Design review of antibody variants against TraR

The target is the conjugal transfer protein TraR from Cupriavidus. The site spans a helix, the acidic, cysteine-bearing loop that follows it, a later helix carrying arginines, and part of the N-terminal region.

Target sequence: MEGDMSHLNPEQLAALRGRLDARERELQPLYQQGRDRPSSNPAREPQDLVDTAEGVNEELDRAALQQHYRGELDDIAQARERMDAGEYGVCQDCEQEIPYERLLANPTATRCAPCQERRERTFAT

Starting antibody Fv: VH: QVQLVQSGAEVKKPGASVKVSCKASGYPITWRNINWVRQATGQGLEWMGWMNPDDGDTGYAQKFQGRVTMTRNTSISTAYMELSSLRSEDTAVYYCARYGVFIKTGGSGGFRVWGQGTTVTVSS VL: QSVLTQPPSVSAAPGQKVTISCSGSSSNIGSNDVYWYQQLPGTAPKLLIYSNSNRANGIPDRFSGSKSGTSATLGITGLQTGDEADYYCGTYDDSFFGARVFGGGTKLTVL

Structure prediction before any mutation:
Amino acid sequence: MEGDMSHLNPEQLAALRGRLDARERELQPLYQQGRDRPSSNPAREPQDLVDTAEGVNEELDRAALQQHYRGELDDIAQARERMDAGEYGVCQDCEQEIPYERLLANPTATRCAPCQERRERTFAT
Amino acid sequence: QVQLVQSGAEVKKPGASVKVSCKASGYPITWRNINWVRQATGQGLEWMGWMNPDDGDTGYAQKFQGRVTMTRNTSISTAYMELSSLRSEDTAVYYCARYGVFIKTGGSGGFRVWGQGTTVTVSS
Amino acid sequence: QSVLTQPPSVSAAPGQKVTISCSGSSSNIGSNDVYWYQQLPGTAPKLLIYSNSNRANGIPDRFSGSKSGTSATLGITGLQTGDEADYYCGTYDDSFFGARVFGGGTKLTVL
Repeated sequence: MEGDMSHLNPEQLAALRGRLDARERELQPLYQQGRDRPSSNPAREPQDLVDTAEGVNEELDRAALQQHYRGELDDIAQARERMDAGEYGVCQDCEQEIPYERLLANPTATRCAPCQERRERTFAT
Repeated sequence: QVQLVQSGAEVKKPGASVKVSCKASGYPITWRNINWVRQATGQGLEWMGWMNPDDGDTGYAQKFQGRVTMTRNTSISTAYMELSSLRSEDTAVYYCARYGVFIKTGGSGGFRVWGQGTTVTVSS
Repeated sequence: QSVLTQPPSVSAAPGQKVTISCSGSSSNIGSNDVYWYQQLPGTAPKLLIYSNSNRANGIPDRFSGSKSGTSATLGITGLQTGDEADYYCGTYDDSFFGARVFGGGTKLTVL
């Protein structure tokens, strides 16, 4: 009697985990750099850059990048948790297998391509 | 282990609403859709709808469209099904269920994990 | 009225074999995998068969499933009195995303 079995063989799972690890290594310094935002102008008031239109736009752009990096890191952590639980590579909407080639392109995907397209069409207006 | 535990039995009058809860444990509730299925006494299983706890999206069987609302509170790992404008024919056991974590992927859905059921009695 | 058609009841003696049919259409069984549930009296349904013919974990090999065209069959051999239950087939229906349908159920009596 077999329990749960993944459509991904051990070599495929190892390759995908390696991609997650590599991307995490790439993202962590980028995220940390944004968190350690130094005051590069200690002689200025803390609000000088934010008080100008250019300063406000730069701060908003940097905050958006920080949120993006944190989001990707969270997705990587979730993908690992799914791998550890034997639930990786299953579409959360239709519960069918996500093809290996799609996972290679996006190892944090939680939806198959048709379900991702459906969701984007439903919520894109 | 993966479990779904439901709220207790309810007795309601016609025209009222009922809200049944379904608490998930053993996995993050956002990973899988929660489905609701009911069964009137001596009758078969009737699918009511699905709810995606990650984003709150839903799909309801046409019979229940307009009367059913499926929601969740992910901070307490709980899904809800609310059925309004109750009638005597809504008397049934209501189940939450999810597609199996223990089933090889790549097939059409089978519900491997079921809640214990919540009896709802609608009487005047 | 159930979308999938099952016989209302079947019966056989201990040790014998029964089959339970499940008939649908091209928009459900014809396009989608079939699953089977056992419901013992007073309990929630229990998954027996998924993806047409695969036994769920812990299900003995005397339970089997198959699908041909728009019909599916559950087979049970070596009947035991503990097999007395209601049995349901289920599948997706292509009417809208995520829609599911069940058979009306078959009461198995072991005489």

Residues are numbered sequentially along each chain. All structures here are modelled, so every effect on binding is a prediction and none is a measurement.

In the starting model, heavy-chain W31 lies against the target helix around E81, heavy-chain R32 and R98 form salt bridges with target E87, and light-chain R100 pairs with target E95. Each trial makes its swaps in the parent sequence, meaning the best design so far, and is compared with it.

Trial 1. Adding heavy-chain W31→K/N52→M/K104→W should make binding much weaker. In the parent sequence, W31 in CDR-H1 hydrogen-bonds to target Q78 and rests against E81, R82, A85 and E87. Heavy-chain N52 hydrogen-bonds to target D93, and heavy-chain K104 lies against target M5. The variant cannot be placed reliably. Losing a broad ring and a polar amide could both matter, but the swaps cannot be judged separately.

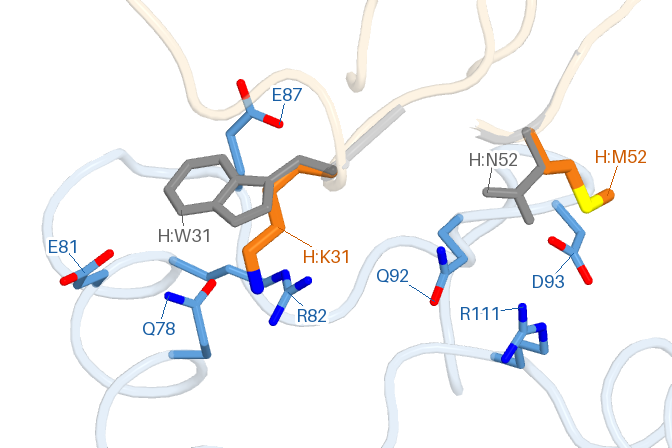
Heavy-chain W31→K/N52→M is overlaid on the parent pose near target Q78, E81, R82 and D93, with old side chains gray, new ones orange and target residues blue. Throughout, dashed lines are the polar contacts of just the one model drawn; the text goes by what most predictions agree on, which may be fewer bonds.

Trial 2. The heavy-chain W31→R/I103→Y variant behaves in the model as a severely compromised binder. I103 in CDR-H3 has no steady contact to lose, which points toward W31, although the variant's pose is uncertain. Arginine could in principle pair with the nearby target glutamates, but it lacks the wide, rigid face that tryptophan lays on the helix.

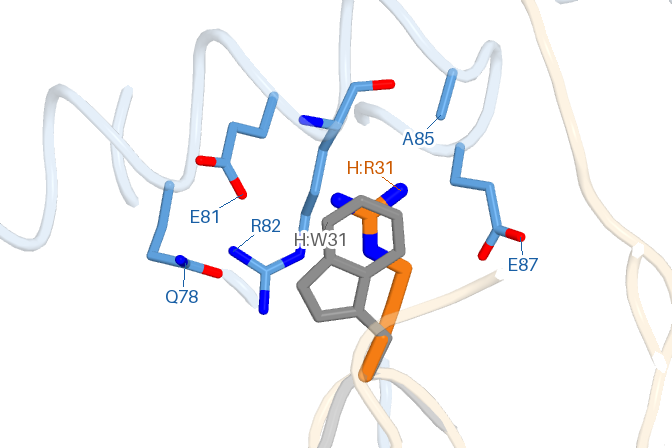
Heavy-chain W31→R is overlaid on the parent pose beside target Q78, E81, R82, A85 and E87.

Trial 3. For heavy-chain Y99→R/V101→I/G106→P, predicted affinity is far lower than for the parent sequence. Before these CDR-H3 swaps, Y99 sits against target E95, V101 meets target E87, and G106 grazes target Q96 and E97. No dependable pose emerges afterward. Isoleucine is a mild change, so the lost aromatic ring or a loop constrained by proline seems a likelier cause.

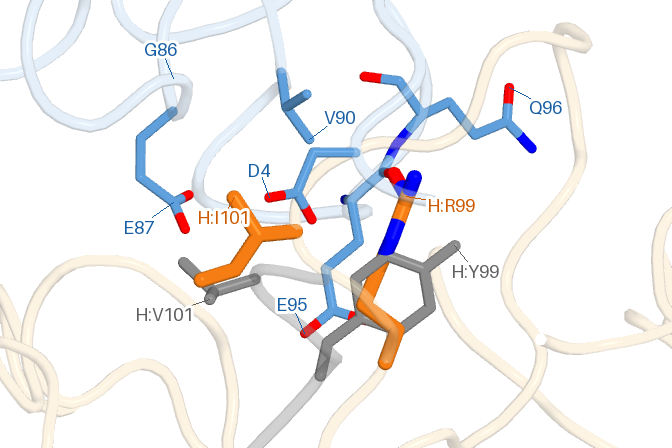
Heavy-chain Y99→R/V101→I is shown with target E87, V90, E95 and Q96.

Trial 4. Once heavy-chain W31→N/R32→Y is in place, the antibody is expected to bind much more loosely. R32 ordinarily holds target E87 by both a salt bridge and a hydrogen bond to its backbone, and also touches target V90. Tyrosine cannot supply that charge, and asparagine is too small to cover the helix as W31 does. Either loss could explain the result, as the new contacts are unresolved.

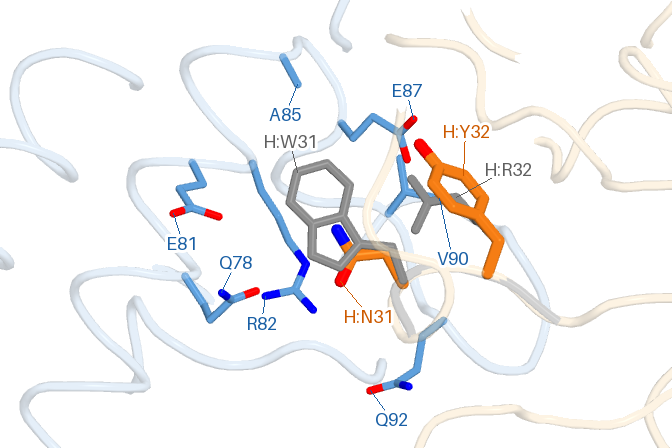
Heavy-chain W31→N/R32→Y is overlaid on the parent pose near target Q78, E81, E87 and V90.

Trial 5. Adding heavy-chain D57→M/V101→K should make binding weaker. D57 in CDR-H2 starts out against target F123, and V101 against target E87. Methionine beside a phenylalanine and lysine beside a glutamate both look reasonable, yet the variant has no trustworthy pose, and the contacts do not explain the drop.

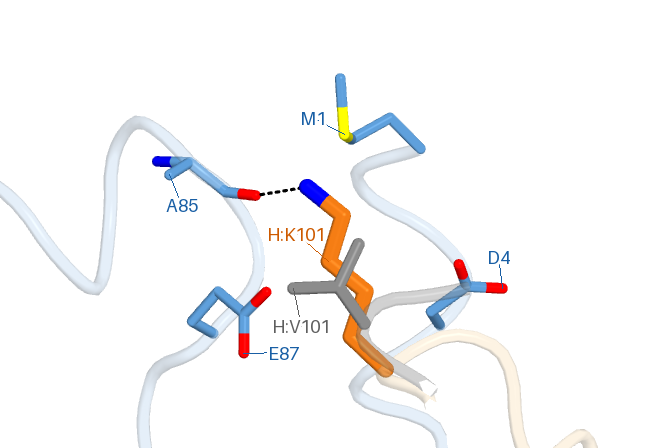
Heavy-chain V101→K is shown with target M1, D4, A85 and E87.

Trial 6. The variant combining heavy-chain Y99→L/F102→V with light-chain F97→L is modelled as a much poorer binder. Each swap trades an aromatic ring for a smaller aliphatic group. Y99 had met target E95 and F102 target D4, while F97 in CDR-L3 had covered target D93, C94, C115 and R118. The new arrangement is uncertain, but hydrophobic character alone appears insufficient at one or more of these positions.

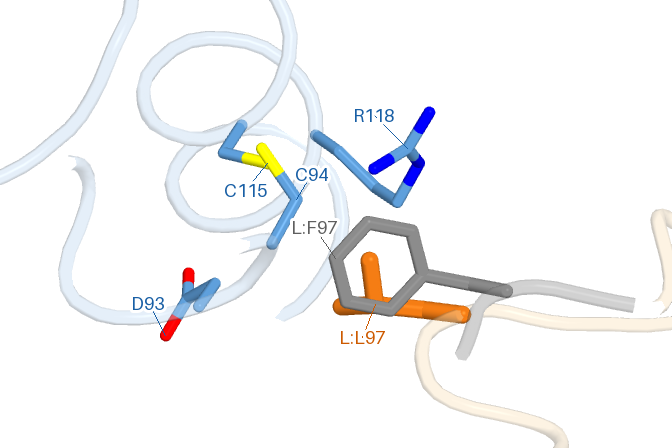
Light-chain F97→L is shown with target D93, C94, C115 and R118.

Trial 7. With heavy-chain Y99→R/G106→P and light-chain R100→K, computed affinity is far lower. R100 in CDR-L3 forms a salt bridge with target E95, and lysine keeps the necessary charge, though the model cannot say whether the bridge survives. The heavy-chain pair recurs from trial 3, which casts suspicion on removing the tyrosine beside target E95, stiffening CDR-H3, or both.

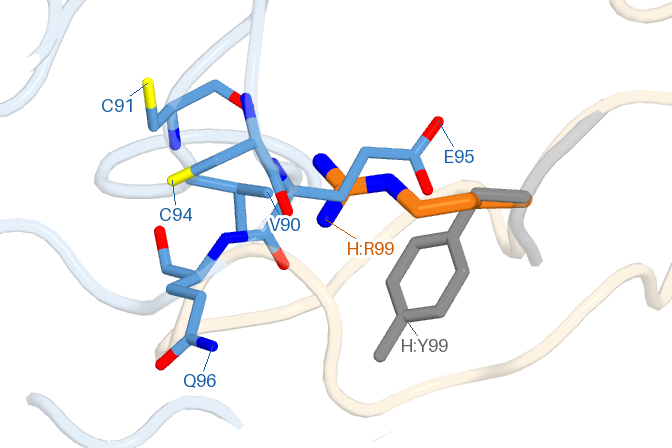
Heavy-chain Y99→R is overlaid on the parent pose near target V90, C94, E95 and Q96.

Trial 8. Once heavy-chain Y99→H/T105→S and light-chain F97→Y are introduced, the antibody is predicted to bind far more loosely. T105 only brushes target M5, H7 and E97. Histidine offers target E95 a smaller, more polar ring, and the light-chain tyrosine brings a hydroxyl to the patch around target C94 and C115. Without a reliable pose the cause stays open, but even conservative swaps can evidently be costly.

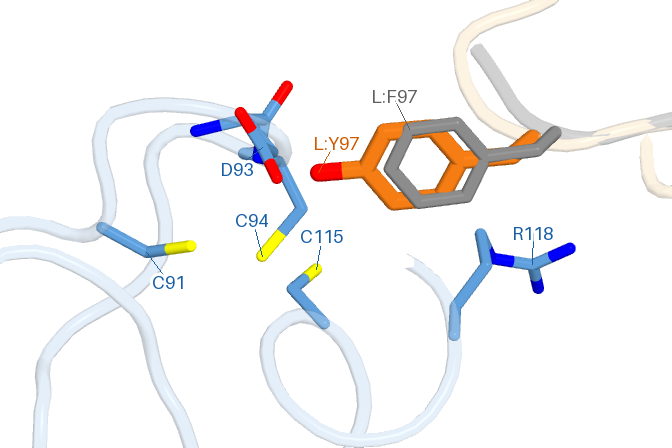
Light-chain F97→Y is overlaid on the parent pose beside target C91, D93, C94, C115 and R118.

Trial 9. Adding heavy-chain V101→K and light-chain A56→Y probably weakens predicted binding. A56 in CDR-L2 makes no lasting contact, and the variant's placement is unclear. Together with trial 5, this hints that lysine is a poor replacement for the valine against target E87 despite its complementary charge, though neither trial tests it alone.

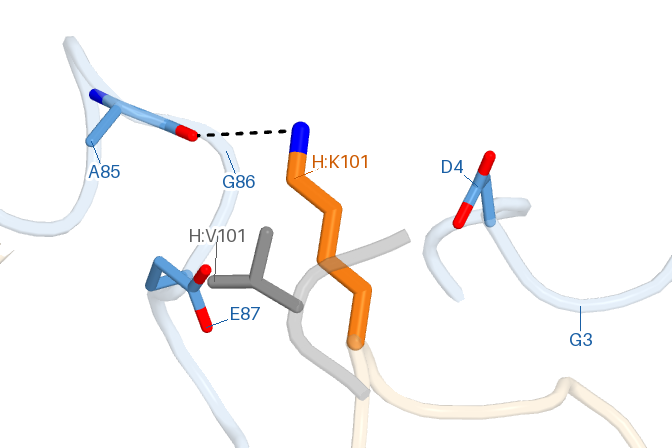
Heavy-chain V101→K is shown with target G3, D4, A85, G86 and E87.

Trial 10. The variant with heavy-chain I103→T and light-chain A56→P behaves in the model as an improved binder. Neither position holds a steady target contact before or after, so the contacts do not explain the gain. Threonine may suit a solvent-facing spot in CDR-H3, or proline may steady CDR-L2, but both ideas are conjecture. Both swaps enter the parent sequence.

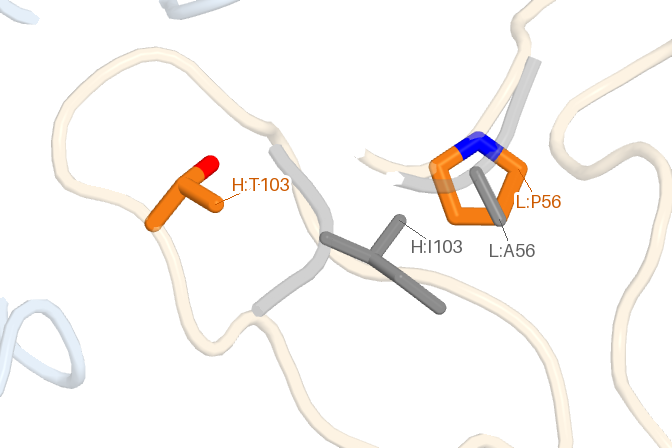
Heavy-chain I103→T and light-chain A56→P are shown with the old binder overlaid on the new pose and no target residue close enough to draw.

Trial 11. For heavy-chain W31→T with light-chain Y50→W, predicted affinity is far lower. Y50 is a framework residue that only skims target M5, whereas W31 spreads across the helix and bonds to target Q78. The variant finds no convincing pose. A bulkier framework ring may contribute, but the simpler inference is that threonine cannot replace the tryptophan's surface.

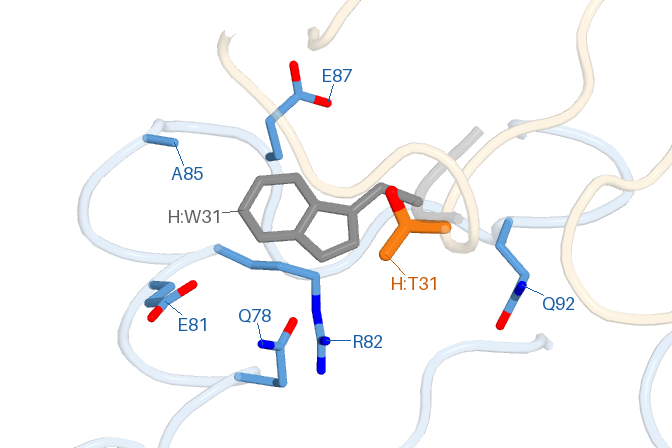
Heavy-chain W31→T is overlaid on the parent pose beside target Q78, E81, R82, A85 and E87.

Trial 12. Once heavy-chain Y99→R/S108→N is in place, the antibody should bind much more loosely. S108 has only glancing contact with target E95 and Q96, and the variant's own contacts cannot be established. Y99→R now accompanies a large loss without the proline swap. This suggests that tyrosine's fit against target E95 is worth more than another positive charge, perhaps because light-chain R100 already pairs with that glutamate.

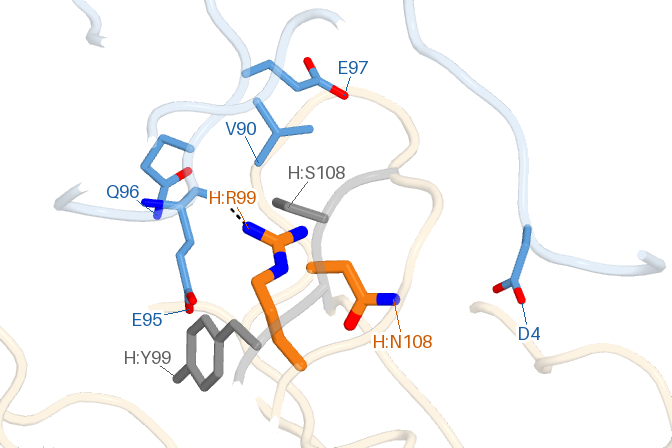
Heavy-chain Y99→R/S108→N is shown with target V90, E95, Q96 and E97.

Trial 13. Adding heavy-chain N33→L and light-chain Y92→R should make binding tighter. In the parent sequence, N33 in CDR-H1 hardly reaches target Q92, D93 and E95, whereas leucine settles against E95. In CDR-L3, arginine keeps the tyrosine's hydrogen bond to the backbone of target C94. Elsewhere, heavy-chain F102 picks up contact with target D4, and the backbone of heavy-chain T30 loses a hydrogen bond to target Q92. Closer packing or added positive charge near an acidic loop could account for the gain, and both swaps are carried forward.

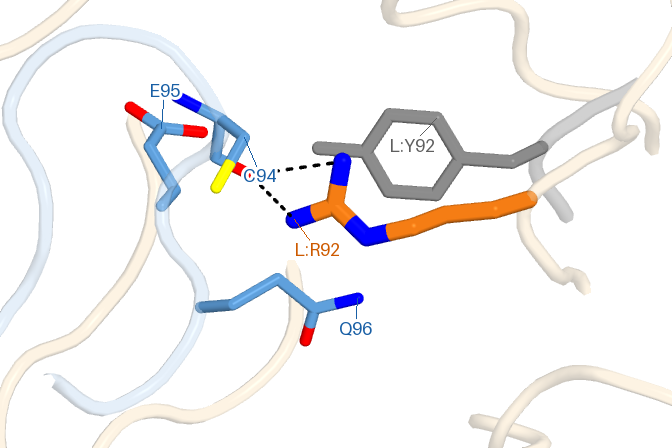
Light-chain Y92→R is shown with target C94, E95 and Q96.

Trial 14. The light-chain Y50→L/P56→Y variant is modelled as roughly equivalent to the parent sequence. Both old residues graze target D4, and neither replacement makes a steady contact. The pose shifts and heavy-chain S108 gains a hydrogen bond to target E97, with no clear net benefit. These peripheral positions seem tolerant, and the parent sequence stays unchanged.

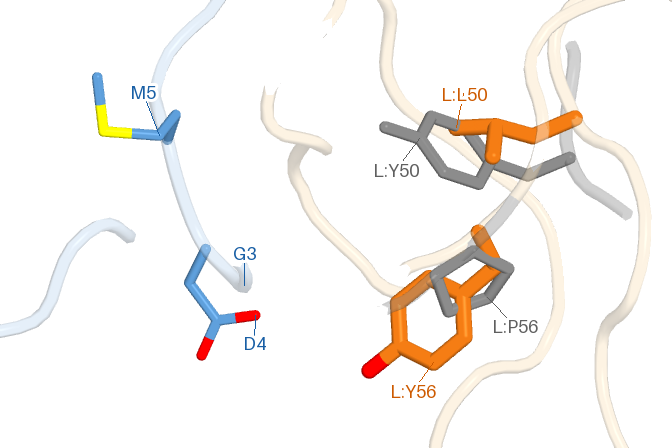
Light-chain Y50→L/P56→Y is shown with target G3, D4 and M5.

Trial 15. With heavy-chain V101→Q/T105→Y/S108→M, computed affinity is higher. Q101 keeps the contact with target E87 and adds a hydrogen bond to the backbone of target A85, which valine's side chain cannot make. Where T105 had no steady partner, Y105 lies against target S6 and P10 and bonds to S6 through its own backbone. M108 makes no lasting contact. As the pose shifts, heavy-chain R32 and D57 gain salt bridges to target E95 and R118, respectively. In exchange, R32 loses its bond to the target E87 backbone, heavy-chain F102 leaves target D4, and heavy-chain D55 comes close to the like-charged target D93. The new contacts plausibly outweigh these costs, and all three swaps join the parent sequence with the credit shared.

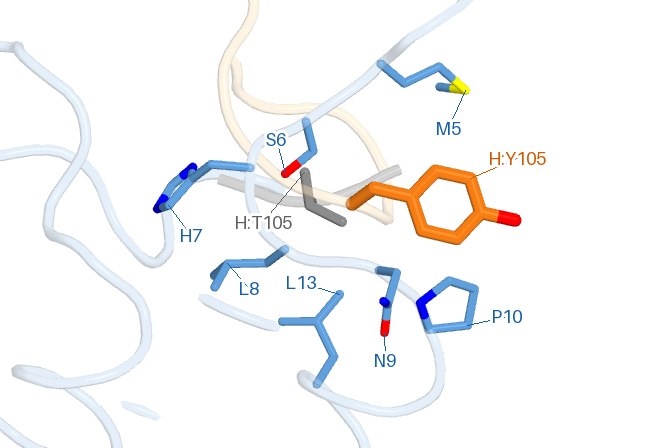
Heavy-chain T105→Y is shown with target S6, H7, L8, P10 and L13.

Trial 16. Once heavy-chain W31→Y/R98→N/F102→Y is introduced, the antibody is expected to bind far more loosely. R98 supplies a salt bridge to target E87 that neutral asparagine cannot. F102 by now nestles among target H7, G86, G89 and V90, with a backbone-to-backbone hydrogen bond to G86, and an added hydroxyl may fit poorly there. Tyrosine also offers the target helix less surface than W31. The variant's pose is too uncertain to separate these possibilities.

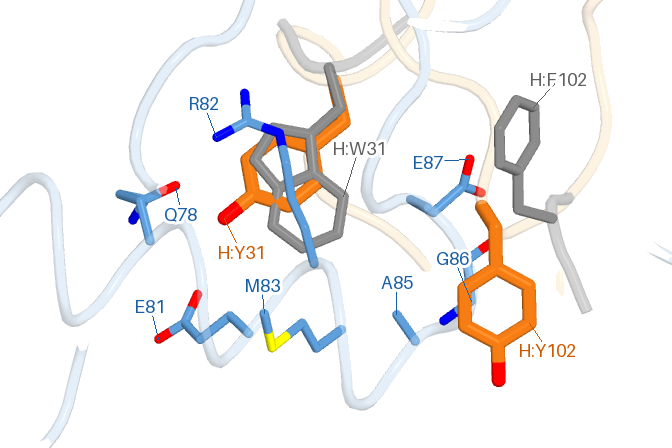
Heavy-chain W31→Y/F102→Y is overlaid on the parent pose near target Q78, E81, R82, G86 and E87.

Trial 17. Adding heavy-chain Q101→T and light-chain R100→K should leave binding about the same. Threonine gives up the contacts with target A85 and E87 and only brushes V90, while lysine preserves the salt bridge to target E95. In the heavy chain, R32 trades its bridge to target E95 for a bond to the target E87 backbone, M108 meets target E97, and W31 and the L33 backbone lose hydrogen bonds to target Q78 and E95, respectively. The changes appear to balance, which suggests that lysine is not the main problem in trial 7. Neither swap is kept.

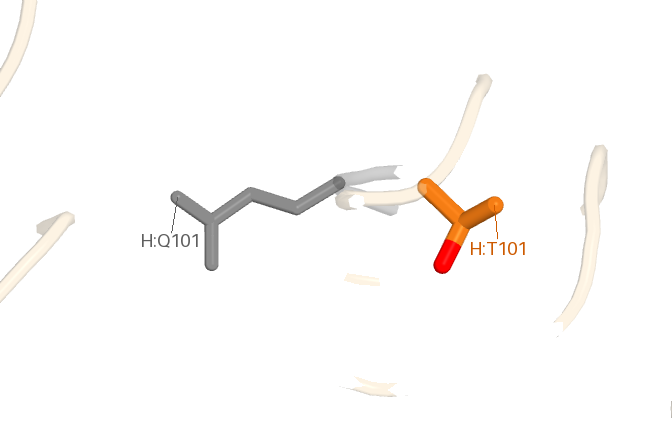
Heavy-chain Q101→T is shown with the old binder overlaid on the new pose and no target residue close enough to draw.

The best design comes from trial 15 and carries heavy-chain N33→L/V101→Q/I103→T/T105→Y/S108→M with light-chain A56→P/Y92→R. It is predicted to bind far better than the start, with moderate confidence in the modelled interface.

Final sequence: VH: QVQLVQSGAEVKKPGASVKVSCKASGYPITWRLINWVRQATGQGLEWMGWMNPDDGDTGYAQKFQGRVTMTRNTSISTAYMELSSLRSEDTAVYYCARYGQFTKYGGMGGFRVWGQGTTVTVSS VL: QSVLTQPPSVSAAPGQKVTISCSGSSSNIGSNDVYWYQQLPGTAPKLLIYSNSNRPNGIPDRFSGSKSGTSATLGITGLQTGDEADYYCGTRDDSFFGARVFGGGTKLTVL

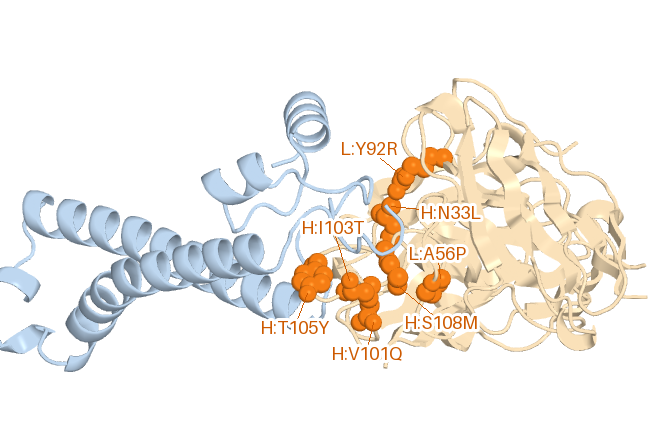
The final complex is shown with the target pale blue, the binder pale orange and the side chains that differ from the start as orange spheres.

The predictions favor aromatic packing combined with positive charge at target E87 and E95. The rings to preserve are heavy-chain W31 on the target helix, heavy-chain Y99 against target E95, heavy-chain F102 near target G86 and V90, and light-chain F97 over target C94 and C115. The charge comes from heavy-chain R32 and R98 and from light-chain position 100, where either arginine or lysine appears to serve. In CDR-H2, polar N52 and D54 bond to target D93 and Q92, while acidic D55 and D57 pair with target R119 and R118.

Around this core, the models favor leucine at heavy-chain 33, arginine at light-chain 92 and a tyrosine at heavy-chain 105 that reaches the target's N-terminal region. Heavy-chain 101 accepts glutamine or threonine. The predictions argue against shrinking the core rings, making them more polar, or removing the arginines at target E87. They also discourage proline at heavy-chain 106, and placing a positive residue at heavy-chain 31, 99 or 101 merely because a target glutamate is near. Every trial combines swaps, so each preference for a single position remains an inference.